Interviewer: What surface does this minibinder cover on its target, the flavodoxin domain-containing protein from Caldisericum exile?

The target sequence is: MNEIAVYFSGTGKNKLLGEAIKEIRDCKILEIKDNLKRNFFRDAFYTIIGKVVDIEPSTFDFDEFEKVFILTPIWASNIPFPMRSFIVKNRNALINKEIIFVSSSGFGERNKSVLTKLNEILGSVVEKALFVKEADVNSGKYRELLEKFLNEL

The 64-residue starting binder is: MKITKKQFKQFVDVLLDMYLKENGIDTELKEKFKKENPEFMKKLEKKAKEFLRDVMGVDDETLN

Predicted complex (target, then binder):
């Protein structure tokens, strides 16, 4: 009821994670769209430099939510520029919310670096995160991992 | 547009990762590849500068 899943997805894997959270939590869901054609070099460059671009406006009033799940792939060991754009444009509304990070790009040392960058963008510390390996998304195991993670919140 | 030297090197590193993946070279060998192929790395950096200048509009100062 007072929860929303906000996702950005390049290959569809983080969409699957967001849809599963919506089912398990019975929450709202929002896709972030920058409406740009995917281009590997531009996307990497924009992500590296922290470019902020226009994104489709949200139809939701974020004051309605107490908890926000942020779901995104990891690009160039960083938060993809479309998700950065969402966070920057909505920072005032997000700063007082409980933020939970979920990503299909699970890997060790890079996970810590990405969370540090996410915290810098948000201006607060994200304490709860789940990184899901692409193999676990492909096999369907992600559902079990999500249920366990979500029950421990 | 200006970028930092760190951002430029990050971009070059992304280009190298893509090259290694496309040619079936194990990414654990990346540092060895760089040491053994200095002329390739010079060409890769030049290509990165050209792309950033010509396509992304990065200032020549930053790339020189």

Designer: Mainly a hydrophobic helical patch, target F40, F41, F45, I48 and I49, with A76 on a nearby loop. Binder helices 1 and 3 lie against it. All structures and binding effects here are computed, so they are plausible guesses rather than measurements. Each trial mutates the reference, meaning the best binder so far.

Interviewer: Binder M1, L52 and M56 touch target F45, M56 also meets target R42, and Q7 meets target I48 and I49. What would you anticipate from M1H/Q7E/L52F/M56Y?

Designer: A large predicted decline, with no reliable bound pose. The packing around target F45 may be disturbed, but no single mutation can be blamed.

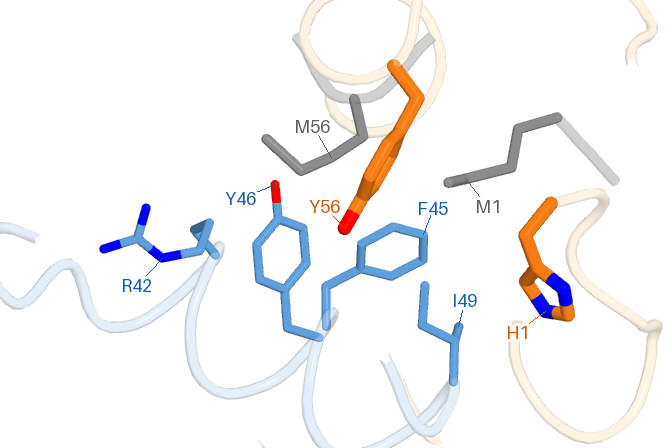
Binder M56Y and M1H overlaid near target R42 and F45, with old side chains gray, new ones orange and target residues blue. The close-ups each come from a single predicted structure, whose polar contacts are dashed; a bond that most other predictions lack is treated as absent in the text.

Interviewer: Q7T/F51I/L52H/M56E revisits three of those positions and adds F51, which rests on target F41. Tighter, looser or the same?

Designer: Much looser, the prediction says, and the binder's placement is uncertain. Polar replacements probably suit the target's aromatic rings poorly.

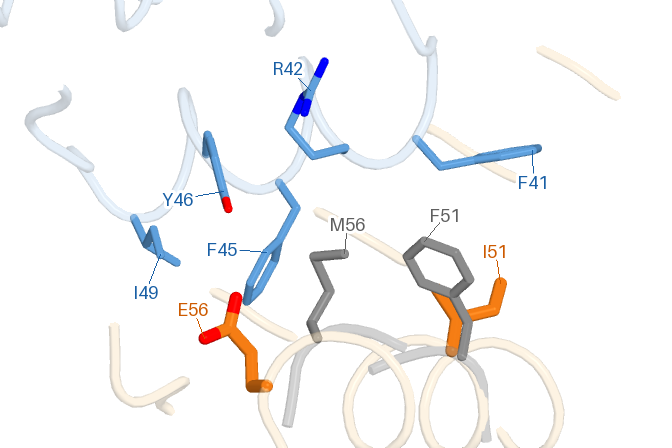
Binder F51I and M56E overlaid near target F41, R42 and F45.

Interviewer: Binder F11 contacts target F45 and I48, and M18 contacts target F40 and F41. Does Q7V/F11K/M18K/L52F leave binding unchanged?

Designer: No, predicted binding drops sharply, without a dependable pose. Burying charged lysines is a likely cost.

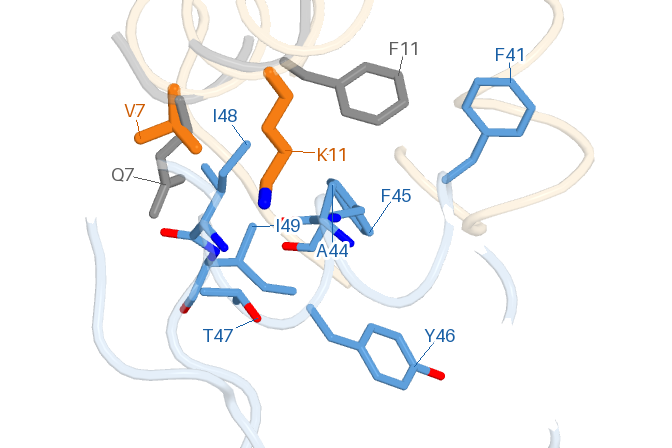
Binder F11K and Q7V overlaid near target F45, I48 and I49.

Interviewer: What would you expect from F11H alone, swapping that ring beside target F45 and I48?

Designer: A predicted decline, with no clear docking. Histidine is smaller and more polar, suggesting this spot needs a hydrophobic side chain and not just any ring.

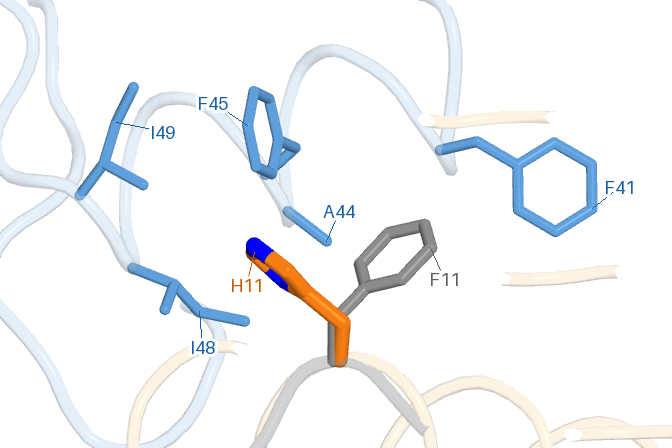
Binder F11H overlaid near target F45 and I48.

Interviewer: And your verdict on M56W, where methionine lies against target R42 and F45?

Designer: Far looser in the prediction, with no trustworthy pose. Rigid, bulky tryptophan may not fit where flexible methionine does.

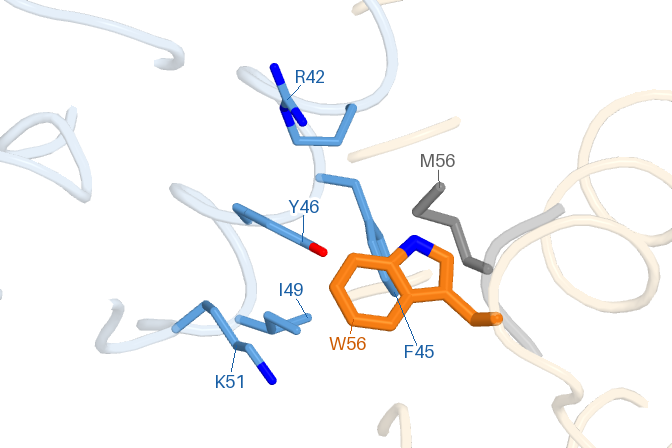
Binder M56W overlaid near target R42, F45 and Y46.

Interviewer: Binder V58, like F11, touches target F45. Is binding unchanged by F11D/V58L?

Designer: No, it is predicted to fall steeply, and the pose is unresolved. Aspartate is my suspect, since F11H also points to a cost for polarity there, though V58L may contribute.

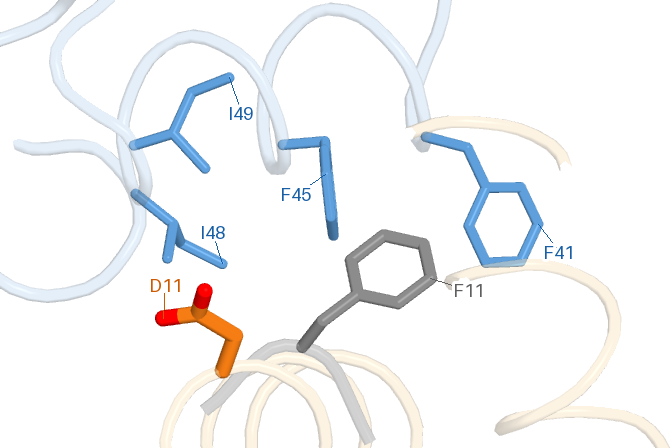
Binder F11D near target F41, F45 and I48.

Interviewer: L15V/L52M replaces leucines that contact target F41 and F45, respectively. What do you anticipate?

Designer: A decline in modelled binding, with no convincing placement. Valine is shorter and less favorable in helices, but its effect can't be separated from methionine's.

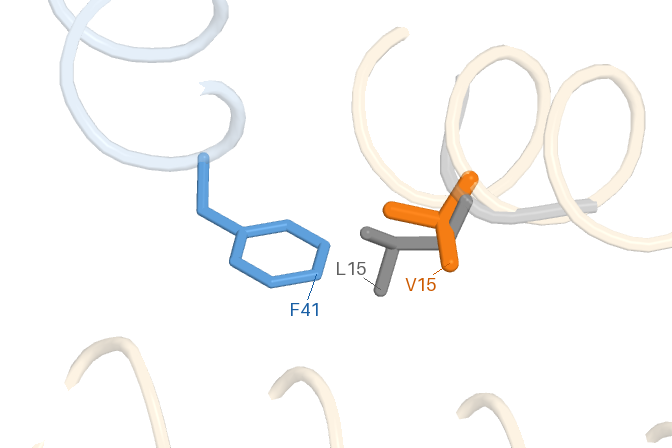
Binder L15V overlaid near target F41.

Interviewer: Q10S/L15W/M18I/L52E changes Q10, against target I48, and residues covering target F40, F41 and F45. Tighter, looser or the same?

Designer: Much looser, as computed, with no settled pose. Reshaping the hydrophobic face while adding a charge probably spoils the fit. The starting design remains the reference.

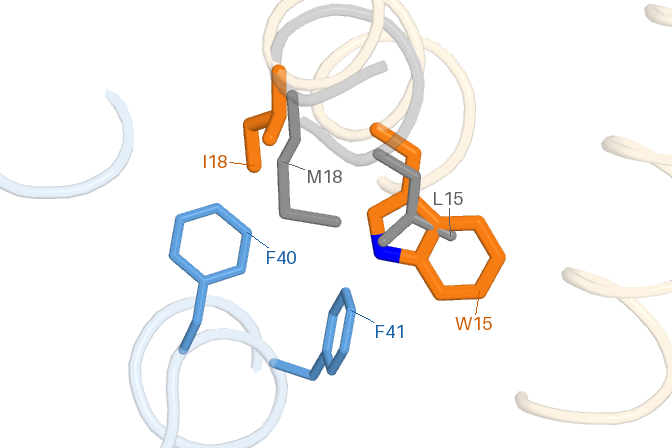
Binder M18I and L15W overlaid near target F40 and F41.

Interviewer: Binder M18 sits on target F40 and F41, and F51 on target F41. Does M18F/F51W leave binding as it is?

Designer: No, predicted binding goes up, and this becomes the reference. F18 keeps methionine's partners, W51 adds target R42, and binder M56 gains target Y46. Broader aromatic surfaces plausibly cover the target's phenylalanines better, though the credit belongs to the pair.

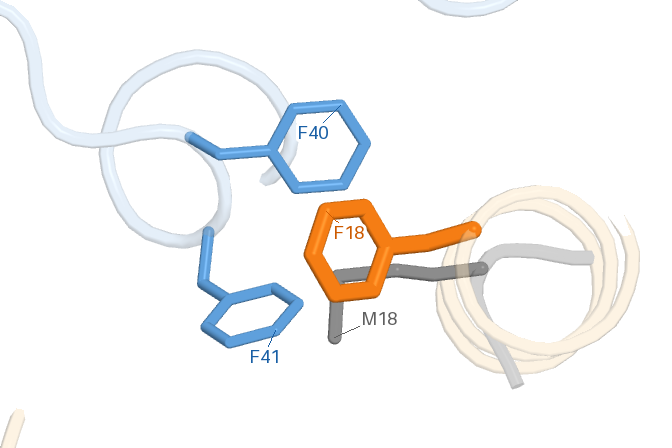
Binder M18F near target F40 and F41.

Interviewer: Binder Q7 now hydrogen-bonds to the target's I48 backbone while touching target I48 and I49, and V14 meets target F40 and A76. What should Q7V/V14I bring?

Designer: A predicted decline, so neither is kept. V7 touches only target I48 and cannot make that hydrogen bond. The binder shifts, with I14 against target A44, I48 and A76, while binder F18, M56 and V58 lose target F41, R42 and F45, respectively. Those losses may outweigh the new packing.

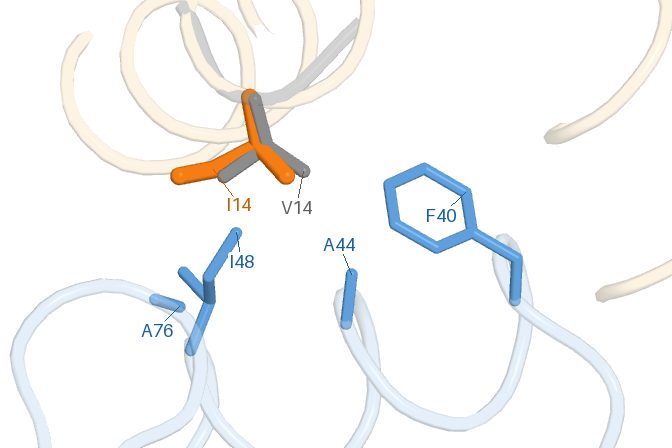
Binder V14I near target F40, A44, I48 and A76.

Interviewer: Binder K21, in helix 1, has no consistent target contact. Your verdict on K21I?

Designer: Much tighter in the prediction, making it the new reference. I21 only grazes target T11 and E134, hardly enough to explain that. The binder repositions, however: F11 trades target I48 for A44, V14 trades target F40 for I48, D13 gains target A76, and Q7 loses target I49. The benefit may come indirectly from this reseating.

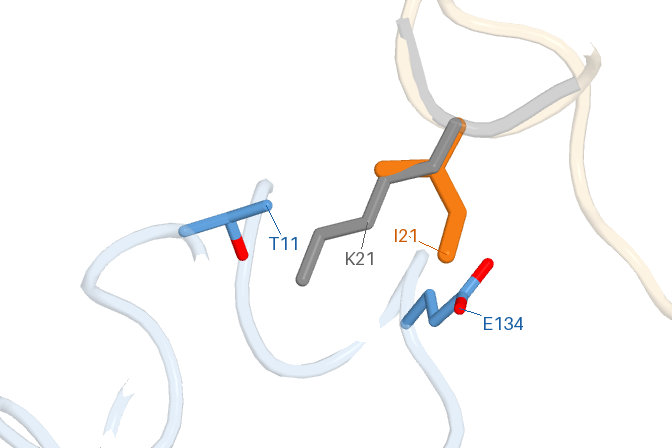
Binder K21I near target T11 and E134, with the old binder overlaid on the new pose.

Interviewer: Binder Y19 and K47 brush target F40 and F41, respectively, I21 has those light contacts, and L52 rests on target F45. Does Y19E/I21L/K47Y/L52T leave binding unchanged?

Designer: No, computed binding goes far down. T52 still meets target F45, but the other three have no stable partner. The pose moves, restoring several earlier contacts and separating binder D13 from target A76, so the reseating may be undone.

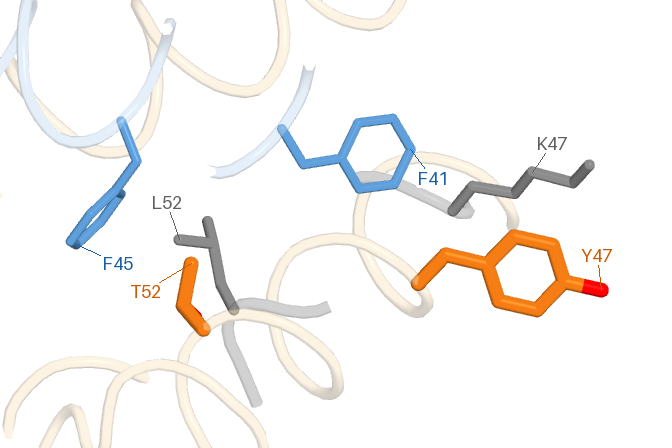
Binder L52T and K47Y near target F41 and F45.

Interviewer: Binder D17 hydrogen-bonds to the target's A76 backbone, loop residue E28 touches target G106 and K133, E45 has no steady partner, and K47 skims target F41. What do you expect from D17E/E28G/E45A/K47D?

Designer: Essentially no predicted change, so the reference stays. E17 keeps the hydrogen bond, G28 grazes target G106 and F107, and positions 45 and 47 contact the target as little as before. Either acid at position 17 seems able to reach that backbone.

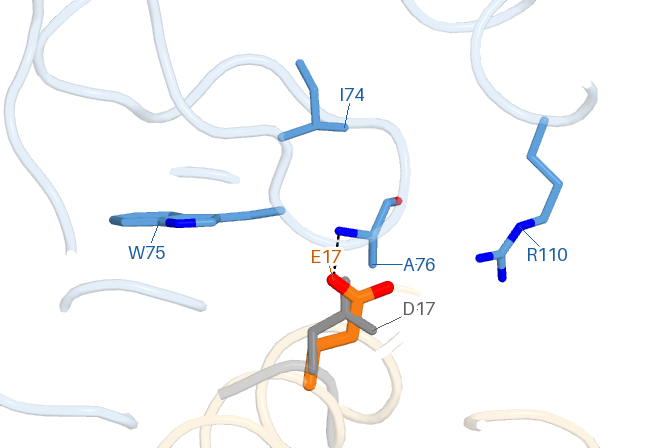
Binder D17E near target W75 and A76.

Interviewer: Then K47D alone, at that glancing contact with target F41: tighter, looser or the same?

Designer: Far looser, as modelled, with no reliable pose. The contacts don't explain it, especially as the previous combination tolerates this mutation.

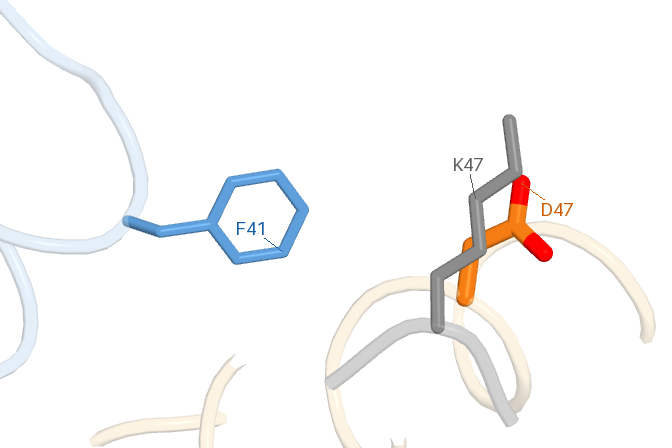
Binder K47D overlaid near target F41.

Interviewer: Binder V14 now touches target A44, I48, W75 and A76, D17 and E28 meet the target's loops, and T62 has no regular contact. Is binding unchanged by V14I/D17E/E28A/T62S?

Designer: No, predicted binding rises, and all four are carried forward. I14 exchanges target I48 for T47 and N78, E17 keeps the backbone bond, A28 lies against target G106 and F107, and S62 stays unengaged. Target I48 gains binder F11 and loses binder Q10. Isoleucine may fill the space better in this pose, but V14I also appears in an earlier losing pair, and nothing isolates it.

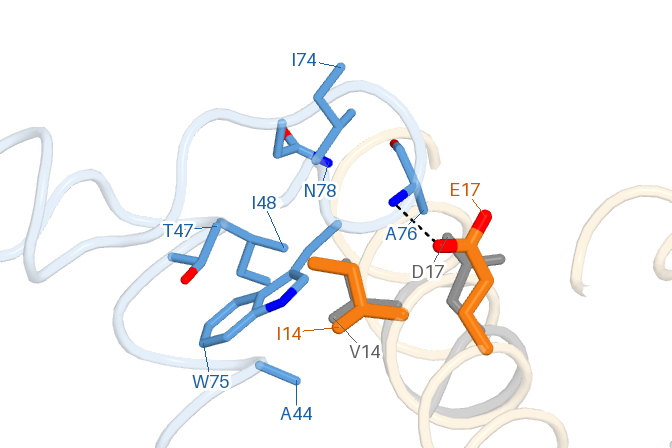
Binder V14I and D17E near target A44, T47, W75, A76 and N78.

Interviewer: Binder E39 makes no lasting contact, and K47 still brushes target F41. What would you anticipate from E39D/K47D?

Designer: Essentially no change in predicted binding, so the reference holds. D39 stays clear and D47 grazes target F41, while binder I14 and A28 lose target A76 and G106, respectively. The effect of K47D apparently depends on the accompanying sequence, or reflects uncertainty in the predictions.

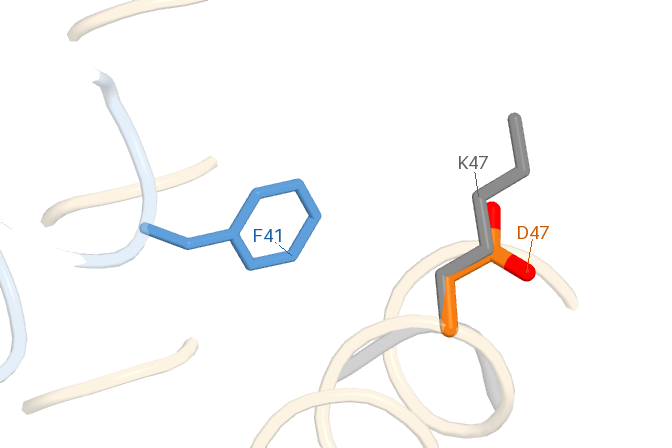
Binder K47D near target F41.

Interviewer: Which design comes out best overall?

Designer: The one carrying V14I/D17E/M18F/K21I/E28A/F51W/T62S, predicted to bind far better than the start, with a confidently modelled interface.

Its sequence is: MKITKKQFKQFVDILLEFYLIENGIDTALKEKFKKENPEFMKKLEKKAKEWLRDVMGVDDESLN

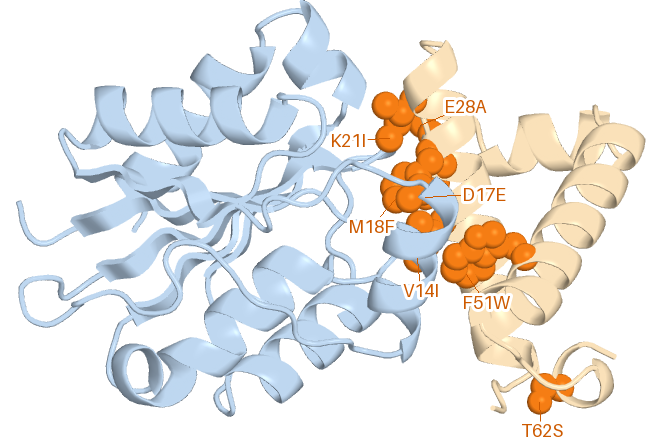
The whole final complex, with the target pale blue, the binder pale orange and side chains that differ from the start as orange spheres.

Interviewer: What does this target want from a binder?

Designer: The predictions favor a hydrophobic face over target F40, F41, A44, F45 and I48, built from aromatic binder F11, F18 and W51, with leucines at 15 and 52 and flexible methionine at 56. Alongside, binder I14 fits against target W75 and A76, an acid at 17 bonds to the target's A76 backbone, small A28 meets target G106 and F107, and binder T27 hydrogen-bonds to target E134. Isoleucine at binder position 21 gives the clearest single predicted gain, despite scarcely touching the target.

They disfavor polar or charged residues at binder position 11, tryptophan at 56, and combinations that make 52 polar. Even peripheral mutations such as K47D call for caution, because little contact does not guarantee little effect.